The target is an MSP domain-containing protein from the hookworm Ancylostoma ceylanicum. The site spans several strands and loops, with an acidic patch and exposed hydrophobic side chains.

Target sequence: MRIPIREDTIIAKKLPISNPYSIPRTFRISSSRPEIVEVGEEVLNINGLGSTTTTLYFNNVVRSPVRFEVLIFVFNAESGQQEETIMLNVTFTEE

Starting binder, a 120-residue nanobody: QVQLQESGGGLVQAGGSLRLSCAASGSTSRIAMTGWYRQAPGKEREFVAGIKKDGSTWYADSVKGRFTISRDNDTVYLQMNSLKPEDTAVYYCAALVPIEDDEDDLKRYWGQGTQVTVSS

In silico complex, binder last:
């Protein structure tokens, strides 16, 4: 994903999260690099086989183009099991 | 809209503690997140800690376990324990406010900063 470098603006993007189970489930979402990409809605209740979104906030105060690998972890809130890991290749670019 | 006033900086010996305060005024109900950043001389400004409207918190790895961010009404605090000379910087409060044109993007408003100096 390509994120414009802006000193006074935090760029937001929606990330879809799906429930692969046939009954309602609660998931907990976290970032491996929250200082770079933080998750807005950390707890998601999703109907069976449904989906919703969480918001990712891209926090870069660096003025140079740079690339990061950021992992987004999806945990089952009831069991604590890791359900999914989403790898983001984040590129901050000048406009 | 949003104005921020930092306080609580100063000179402290290594291993000591300080508590920074960030008082927000203006359209404070619109603040989605508040954060602390720091900038050492000759270095880029870096994220330290943040707190969301729902009270959840997050930290840079370099301060995790030593610093605690908290909020009481329109004032956000940064409790800094086990301070090291490497923590010497100007500390800035930042408020993140939704932009009204339907994007989820946030505008970042800065305070003027408060100096923290940790002597060895």
């Amino acid at each position: 994903m390509r994120i414009p470098i802006r000193e006074d603006t935090i760029i937001a993007k929606k990330l879809p999260i799906s429930n692969p189970y046939s009954i309602p489930r609660t998931f907990r979402i976290s970032s491996s690099r929250p200082e770079i990409v933080e998750v807005g809605e950390e707890v998601l209740n999703i109907n069976g086989l449904g989906s919703t979104t969480t918001t990712l906030y891209f926090n870069n105060v660096v003025r140079s183009p740079v690339r990061f690998e950021v992992l987004i972890f999806v945990f089952n809130a009831e069991s604590g099991q890791q359900e999914e890991t989403i790898m983001l290749n984040v590129t901050f670019t000048e406009e | 809209q949003v104005q921020l006033q930092e306080s609580g900086g100063g000179l402290v010996q290594a291993g000591g503690s300080l508590r920074l305060s960030c008082a927000a005024s203006g359209s404070t109900s619109r603040i989605a997140m508040t954060g602390w950043y720091r900038q050492a001389p000759g270095k880029e400004r870096e994220f330290v800690a943040g707190i969301k409207k729902d009270g959840s918190t997050w930290y840079a790895d370099s301060v995790k376990g030593r610093f605690t961010i908290s909020r009481d009404n329109d004032t956000v605090y940064l409790q800094m324990n086990s301070l090291k000379p490497e923590d010497t910087a100007v500390y800035y409060c930042a408020a993140l406010v939704p932009i009204e044109d339907d994007e989820d993007d946030l505008k970042r408003y800065w305070g003027q900063g408060t100096q923290v100096t940790v002597s060895s």

All structures and binding effects here are computed predictions, not measurements. Numbering runs sequentially along each chain, without an antibody scheme.

In the starting model, the binder's CDR2 loop faces target Pro34, Glu38 and Glu42, while CDR1 reaches target Tyr57. CDR3 follows the target from Asp8 to Lys14, and the framework meets target Glu35, Asn59, Val61 and Val62. Each mutant is built on and compared with the template, the best binder so far.

## Mutant 1: position 104

The aspartate 104 to phenylalanine mutant is predicted to bind less tightly than the template. In CDR3, Asp104 forms a salt bridge with target Lys14, and an uncharged ring probably suits that positive neighbour less well. The mutant cannot be placed reliably, so its contacts are unknown.

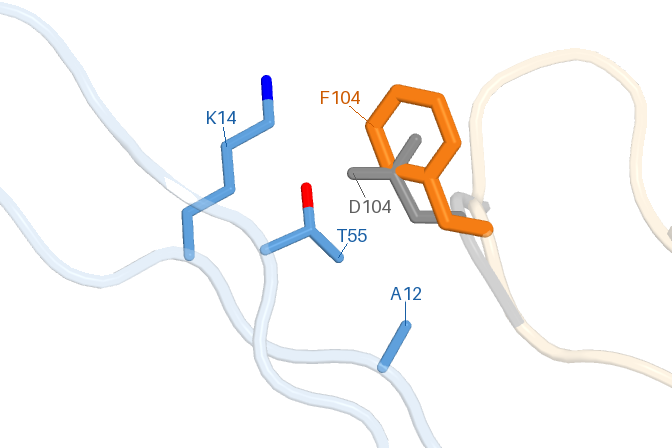
Aspartate 104 to phenylalanine near target Ala12, Lys14 and Thr55, with the old side chain gray, the new one orange and target residues blue. Only one of the repeated predictions is pictured each time, with dashes for its possible hydrogen bonds; only those that persist from model to model count as bonds in the text.

## Mutant 2: positions 56 and 105

With serine 56 to threonine and aspartate 105 to glutamate, predicted binding weakens sharply, and no dependable pose emerges. Ser56 in CDR2 only grazes target Glu42, whereas Asp105 in CDR3 rests against target Ile11 and hydrogen-bonds to the Ala12 backbone. A longer acid may overshoot that backbone, although neither mutation is isolated.

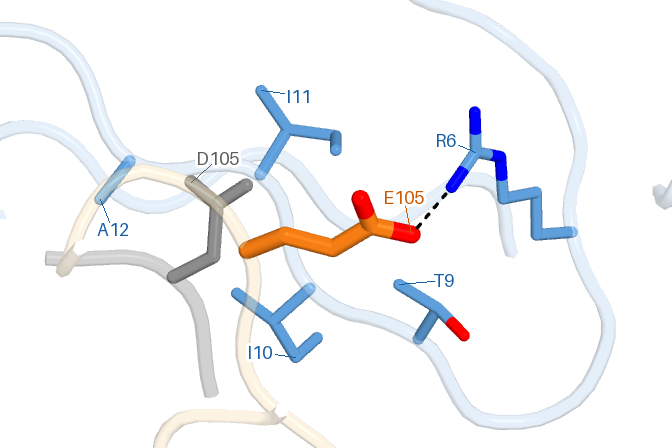
Aspartate 105 to glutamate beside target Ile10, Ile11 and Ala12.

## Mutant 3: positions 104 and 106

For aspartate 104 to tyrosine with leucine 106 to phenylalanine, the computed verdict is strongly detrimental. Leu106 in CDR3 lies against target Ile10 and Tyr57 and pairs with Ile10 backbone to backbone. The new pose is uncertain; crowding there, the lost charge beside target Lys14, or both could be responsible.

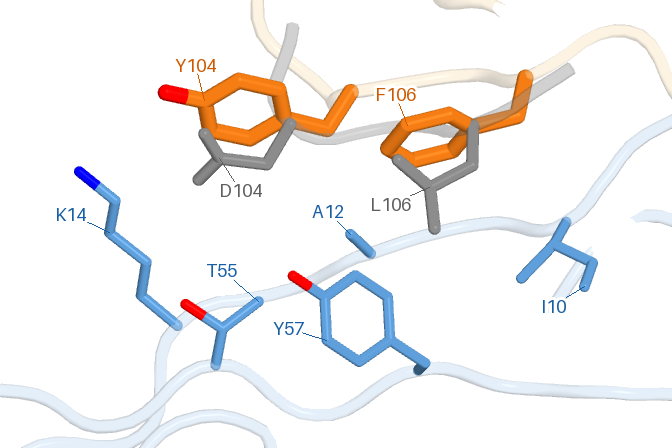
Leucine 106 to phenylalanine and aspartate 104 to tyrosine, with target Ile10, Lys14 and Tyr57.

## Mutant 4: positions 58 and 108

Carrying tryptophan 58 to valine and arginine 108 to glutamine, the binder is greatly impaired in predicted binding. Trp58 in CDR2 covers target Pro34 and Glu38, while Arg108 in CDR3 hydrogen-bonds to target Asn59 and pairs backbones with Asp8. Both replacements are smaller and may fall short, though the model leaves their placement unresolved.

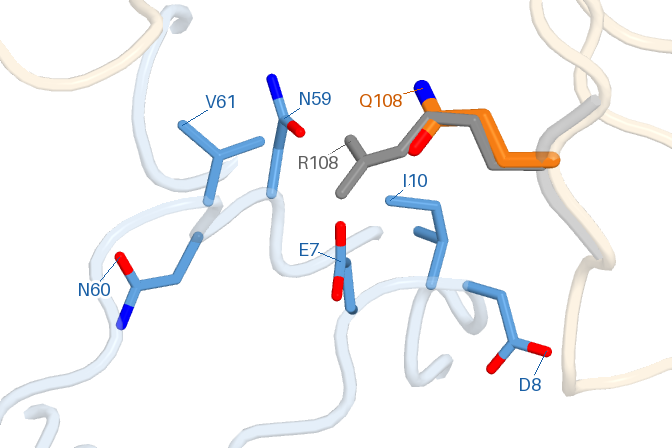
Arginine 108 to glutamine, laid onto the template's pose, near target Asp8 and Asn59.

## Mutant 5: positions 58 and 105

The mutant combining tryptophan 58 to tyrosine and aspartate 105 to glycine is expected to bind far less tightly. The original residues hydrogen-bond to the target backbone at Pro34 and Ala12, respectively. Tyrosine offers less surface and glycine may loosen CDR3, but without a trustworthy pose both explanations are tentative.

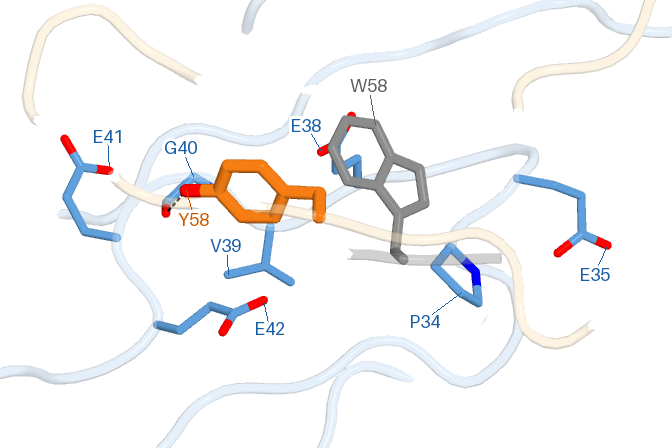
Tryptophan 58 to tyrosine beside target Pro34, Glu35 and Glu38.

## Mutant 6: positions 52 and 104

When lysine 52 to leucine and aspartate 104 to serine are applied, modelled binding falls steeply and the docking becomes uncertain. Lys52 in CDR2 forms salt bridges with target Glu38 and Glu42 and hydrogen-bonds to the Val39 backbone. Leucine can do neither, and serine removes the charge facing target Lys14, so lost charge pairing is a plausible cause.

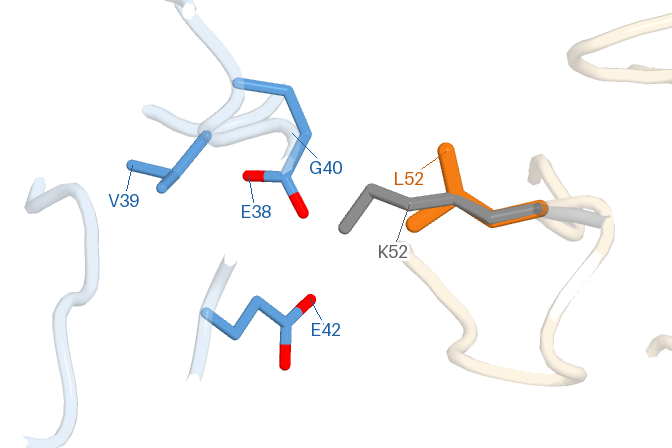
Lysine 52 to leucine, laid onto the template's pose, with target Glu38, Val39 and Glu42.

## Mutant 7: position 58

Tryptophan 58 to arginine is computed to be detrimental. Arg58 still touches target Pro34 and adds salt bridges to Glu38 and Glu42, but gives up the Pro34 hydrogen bond and the packing against Glu38. Binder Tyr37, Phe47 and Lys52 also lose some packing. Charge apparently does not make up for the broad ring.

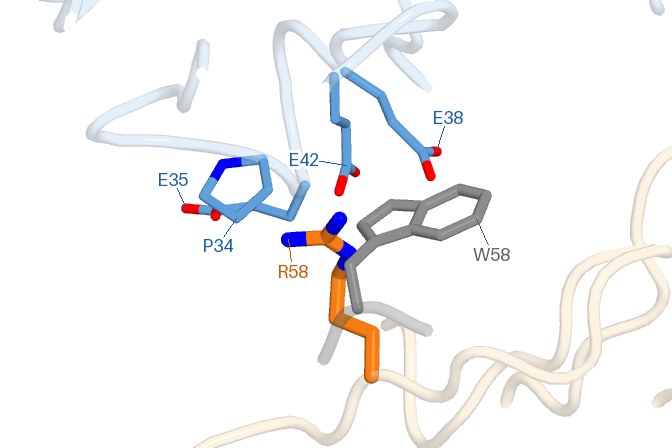
Tryptophan 58 to arginine among target Pro34, Glu38 and Glu42.

## Mutant 8: positions 53 and 104

Carrying lysine 53 to arginine and aspartate 104 to glutamate, the binder is essentially unchanged in predicted binding. Position 53 in CDR2 has no lasting target contact in either form. Glu104 leans on target Lys14 without the salt bridge, suggesting some latitude while an acid remains here. The starting design stays the template.

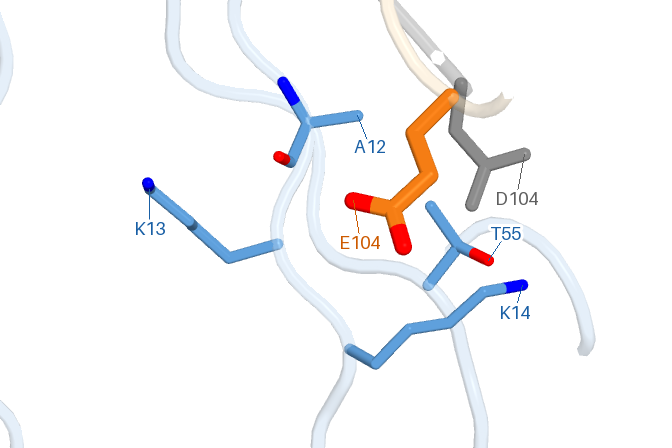
Aspartate 104 to glutamate near target Lys14 and Thr55.

## Mutant 9: position 108

The arginine 108 to tyrosine mutant is predicted to bind much less tightly and has no well-defined pose. Arg108 lies along target Asp8 and hydrogen-bonds to Asn59. A rigid, neutral ring probably fits these polar loops less well than a flexible, positive side chain.

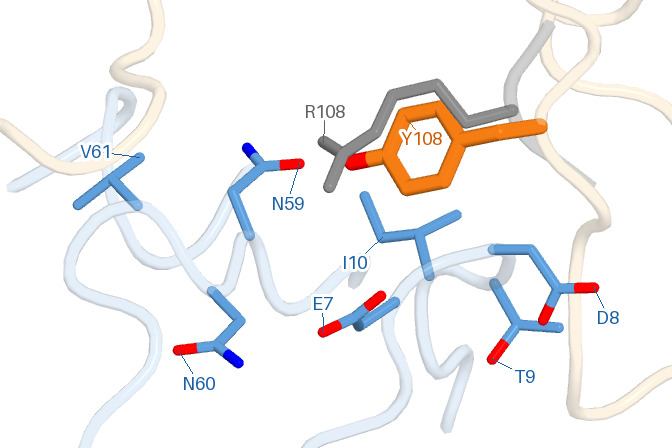
Arginine 108 to tyrosine near target Asp8, Asn59 and Asn60.

## Mutant 10: position 33

When methionine 33 to arginine is applied, binding is expected to strengthen. This CDR1 residue keeps its packing against target Tyr57 and now also lies against Glu38, forming a salt bridge. Arginine's long stem seems to replace methionine while delivering charge to the acidic patch. Binder Lys52 gains a hydrogen bond to the target Gly40 backbone, although framework packing against target Asn59 and Val62 is lost. This mutant becomes the template.

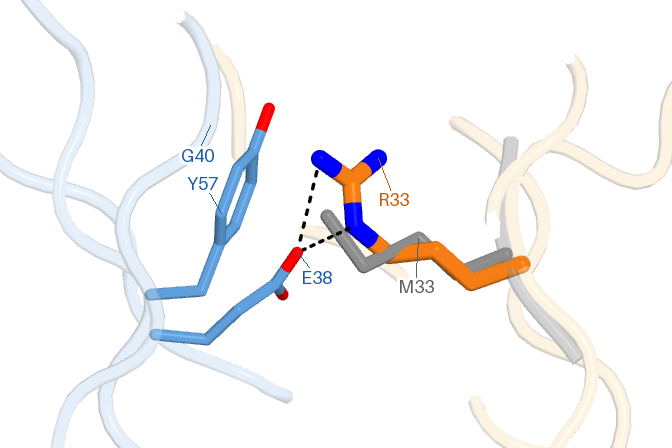
Methionine 33 to arginine with target Glu38, Gly40 and Tyr57.

## Mutant 11: position 33

For arginine 33 to leucine, the predicted verdict is severely detrimental, with no reliable placement. Leucine cannot form the salt bridge to target Glu38, and its shorter, branched shape may reach target Tyr57 less well than arginine or methionine.

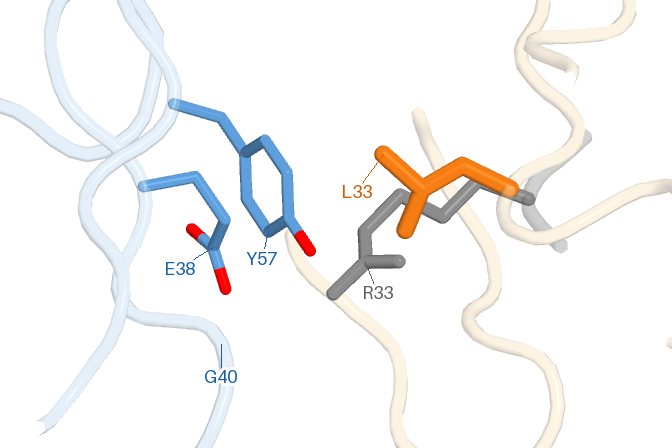
Arginine 33 to leucine with target Glu38 and Tyr57.

## Mutant 12: position 105

With aspartate 105 to isoleucine, modelled binding is heavily impaired and the pose is unresolved. A hydrophobic residue might seem suited to target Ile11, but isoleucine's side chain cannot hydrogen-bond to the target Ala12 backbone. That polar link may be the more important part of Asp105's role.

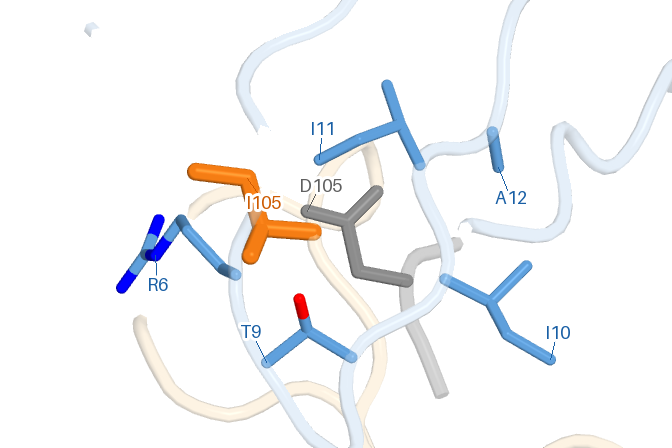
Aspartate 105 to isoleucine beside target Ile11 and Ala12.

## Mutant 13: position 108

The arginine 108 to histidine mutant is computed to bind far less tightly. In this template, Arg108 also forms a salt bridge with target Asp8 and hydrogen-bonds to the Asn60 backbone. Histidine, shorter and mostly neutral, probably cannot span that network, though its own contacts remain uncertain.

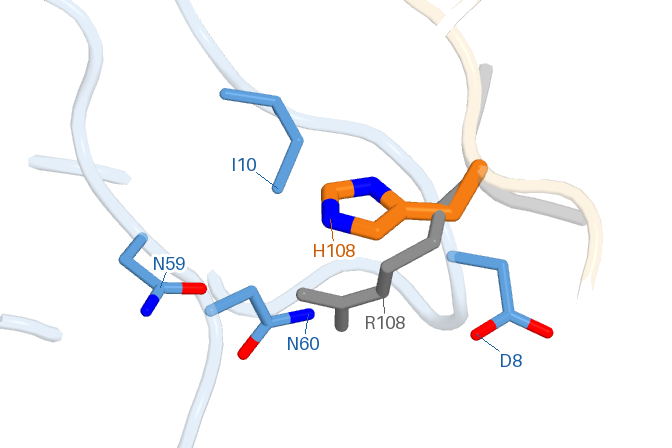
Arginine 108 to histidine, laid onto the template's pose, near target Asp8, Asn59 and Asn60.

## Mutant 14: positions 33 and 96

When arginine 33 to lysine and leucine 96 to valine are applied, predicted binding weakens greatly. Lys33 keeps the salt bridge to target Glu38 but leaves Tyr57, while Val96 in CDR3 still touches target Ile10. Binder Arg108 shifts toward target Ile10 and loses its Asp8 salt bridge, and binder Lys52 loses packing against target Glu38, though the framework gains some contact. Preserving charge and hydrophobicity appears insufficient, but either mutation could be responsible.

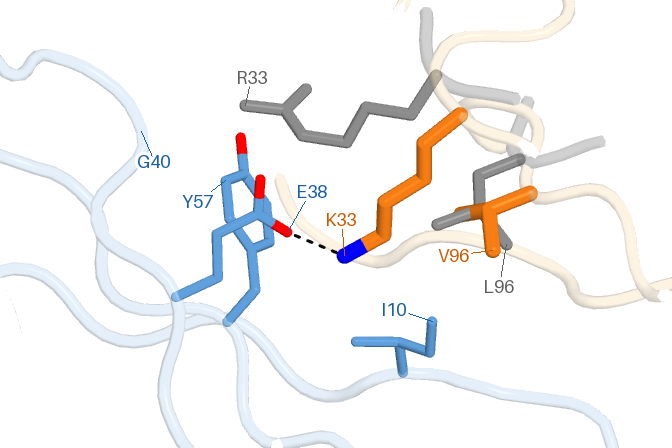
Arginine 33 to lysine and leucine 96 to valine, with target Ile10, Glu38 and Tyr57.

## Mutant 15: positions 59 and 103

Tyrosine 59 to lysine with glutamate 103 to glutamine is computed to be beneficial. Binder position 59 in CDR2 only brushes target Pro34 before and after, and position 103 in CDR3 loses a marginal contact with target Ala12. The contacts do not explain the gain, although a more positive binder might suit this acidic site. Both mutations join Arg33 in the template.

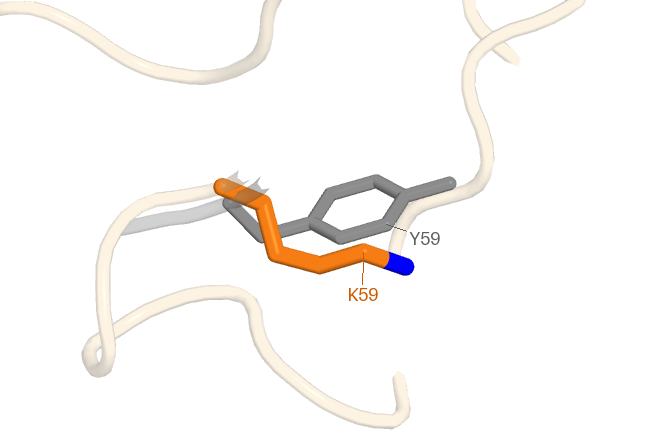
Tyrosine 59 to lysine, with no target residue close enough to draw.

## Mutant 16: position 108

Carrying arginine 108 to tyrosine, the updated binder is severely impaired in predicted binding. As in mutant 9, no convincing pose appears. Arginine's hydrogen bonds to target Asn59 and the Asn60 backbone seem hard for a ring to reproduce.

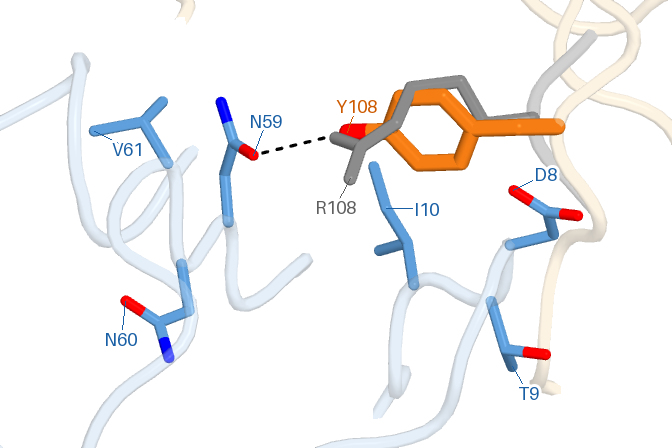
Arginine 108 to tyrosine beside target Asp8, Ile10 and Asn59.

## Mutant 17: position 58

The tryptophan 58 to leucine mutant is expected to bind much less tightly. Leu58 still meets target Pro34, but loses the hydrogen bond to its backbone and the contact with target Glu38. Unlike arginine, it offers no salt bridges in exchange, which may explain the large penalty.

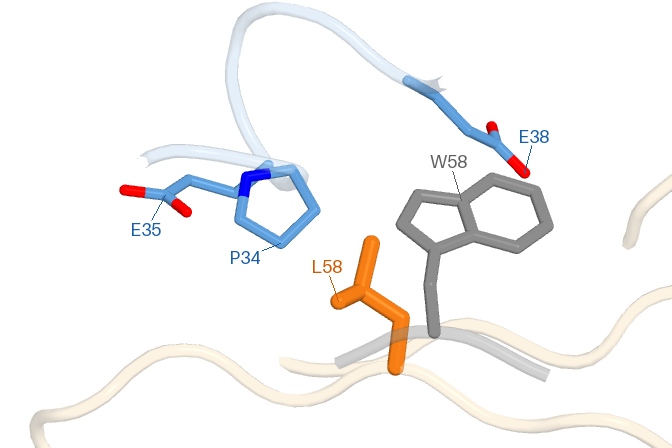
Tryptophan 58 to leucine with target Pro34, Glu35 and Glu38.

## Mutant 18: positions 104 and 105

With aspartate 104 to glutamate and aspartate 105 to phenylalanine, modelled binding drops sharply and the complex is poorly defined. Template Asp104 contacts target Lys14 and Thr55. Since mutant 8 tolerates Glu104, suspicion falls on Phe105, whose bulky side chain cannot hydrogen-bond to target Ala12.

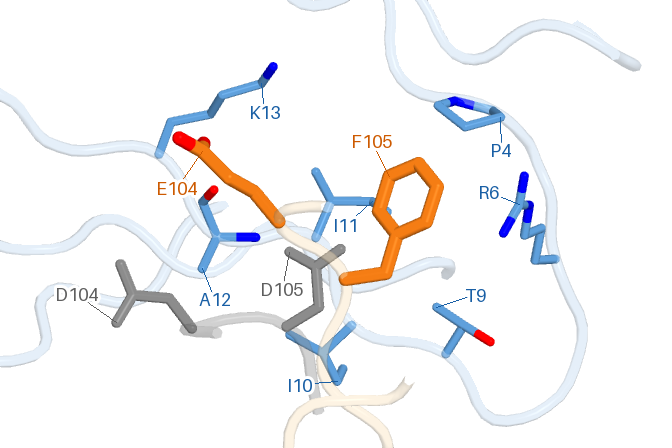
Aspartate 105 to phenylalanine and aspartate 104 to glutamate near target Ile11, Ala12 and Lys13.

## Mutant 19: positions 52 and 104

For lysine 52 to arginine with aspartate 104 to glutamate, the predicted verdict is beneficial. Arg52 keeps the salt bridges to target Glu38 and Glu42 and the Val39 hydrogen bond, while losing the Glu38 packing and Gly40 hydrogen bond. Glu104 retains the salt bridge to target Lys14 and now hydrogen-bonds to Thr55. Extra reach with unchanged charge may help, but neither mutation is tested alone. Both enter the template.

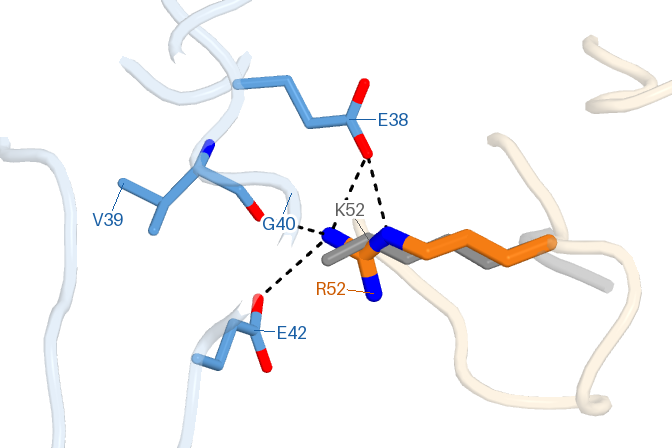
Lysine 52 to arginine with target Glu38, Val39, Gly40 and Glu42.

## What the predictions favor

Mutant 19 is the best design overall. It carries methionine 33 to arginine, lysine 52 to arginine, tyrosine 59 to lysine, glutamate 103 to glutamine and aspartate 104 to glutamate. It is predicted to bind far better than the start, with moderate confidence in the modelled interface.

Final sequence: QVQLQESGGGLVQAGGSLRLSCAASGSTSRIARTGWYRQAPGKEREFVAGIRKDGSTWKADSVKGRFTISRDNDTVYLQMNSLKPEDTAVYYCAALVPIEDDQEDLKRYWGQGTQVTVSS

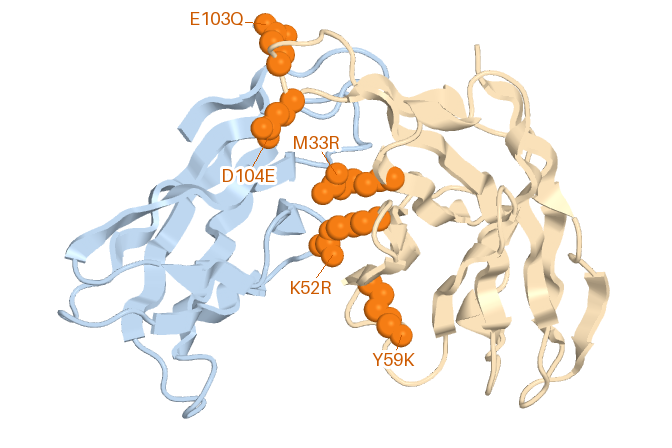
The final complex, with the target pale blue, the binder pale orange and side chains that differ from the start as orange spheres.

The predictions favor long, positive side chains facing target Glu38 and Glu42: arginine at binder position 33, where it also reaches target Tyr57, and arginine or lysine at 52. Beside them, binder position 58 does best with tryptophan spread across target Pro34 and Glu38.

In CDR3, they favor an acid at 104 facing target Lys14, aspartate at 105 against the target Ala12 backbone, and arginine at 108 between target Asp8 and Asn59. Binder Leu96 and Leu106 cover target Ile10 and seem worth keeping, though each is changed only alongside another mutation. Framework Tyr37, Phe47 and Trp110 add contacts whose importance is untested.

The predictions disfavor hydrophobic replacements for charged interface residues, smaller side chains at binder position 58, and rings at 108. Even conservative swaps need to preserve packing and hydrogen-bond geometry as well as charge.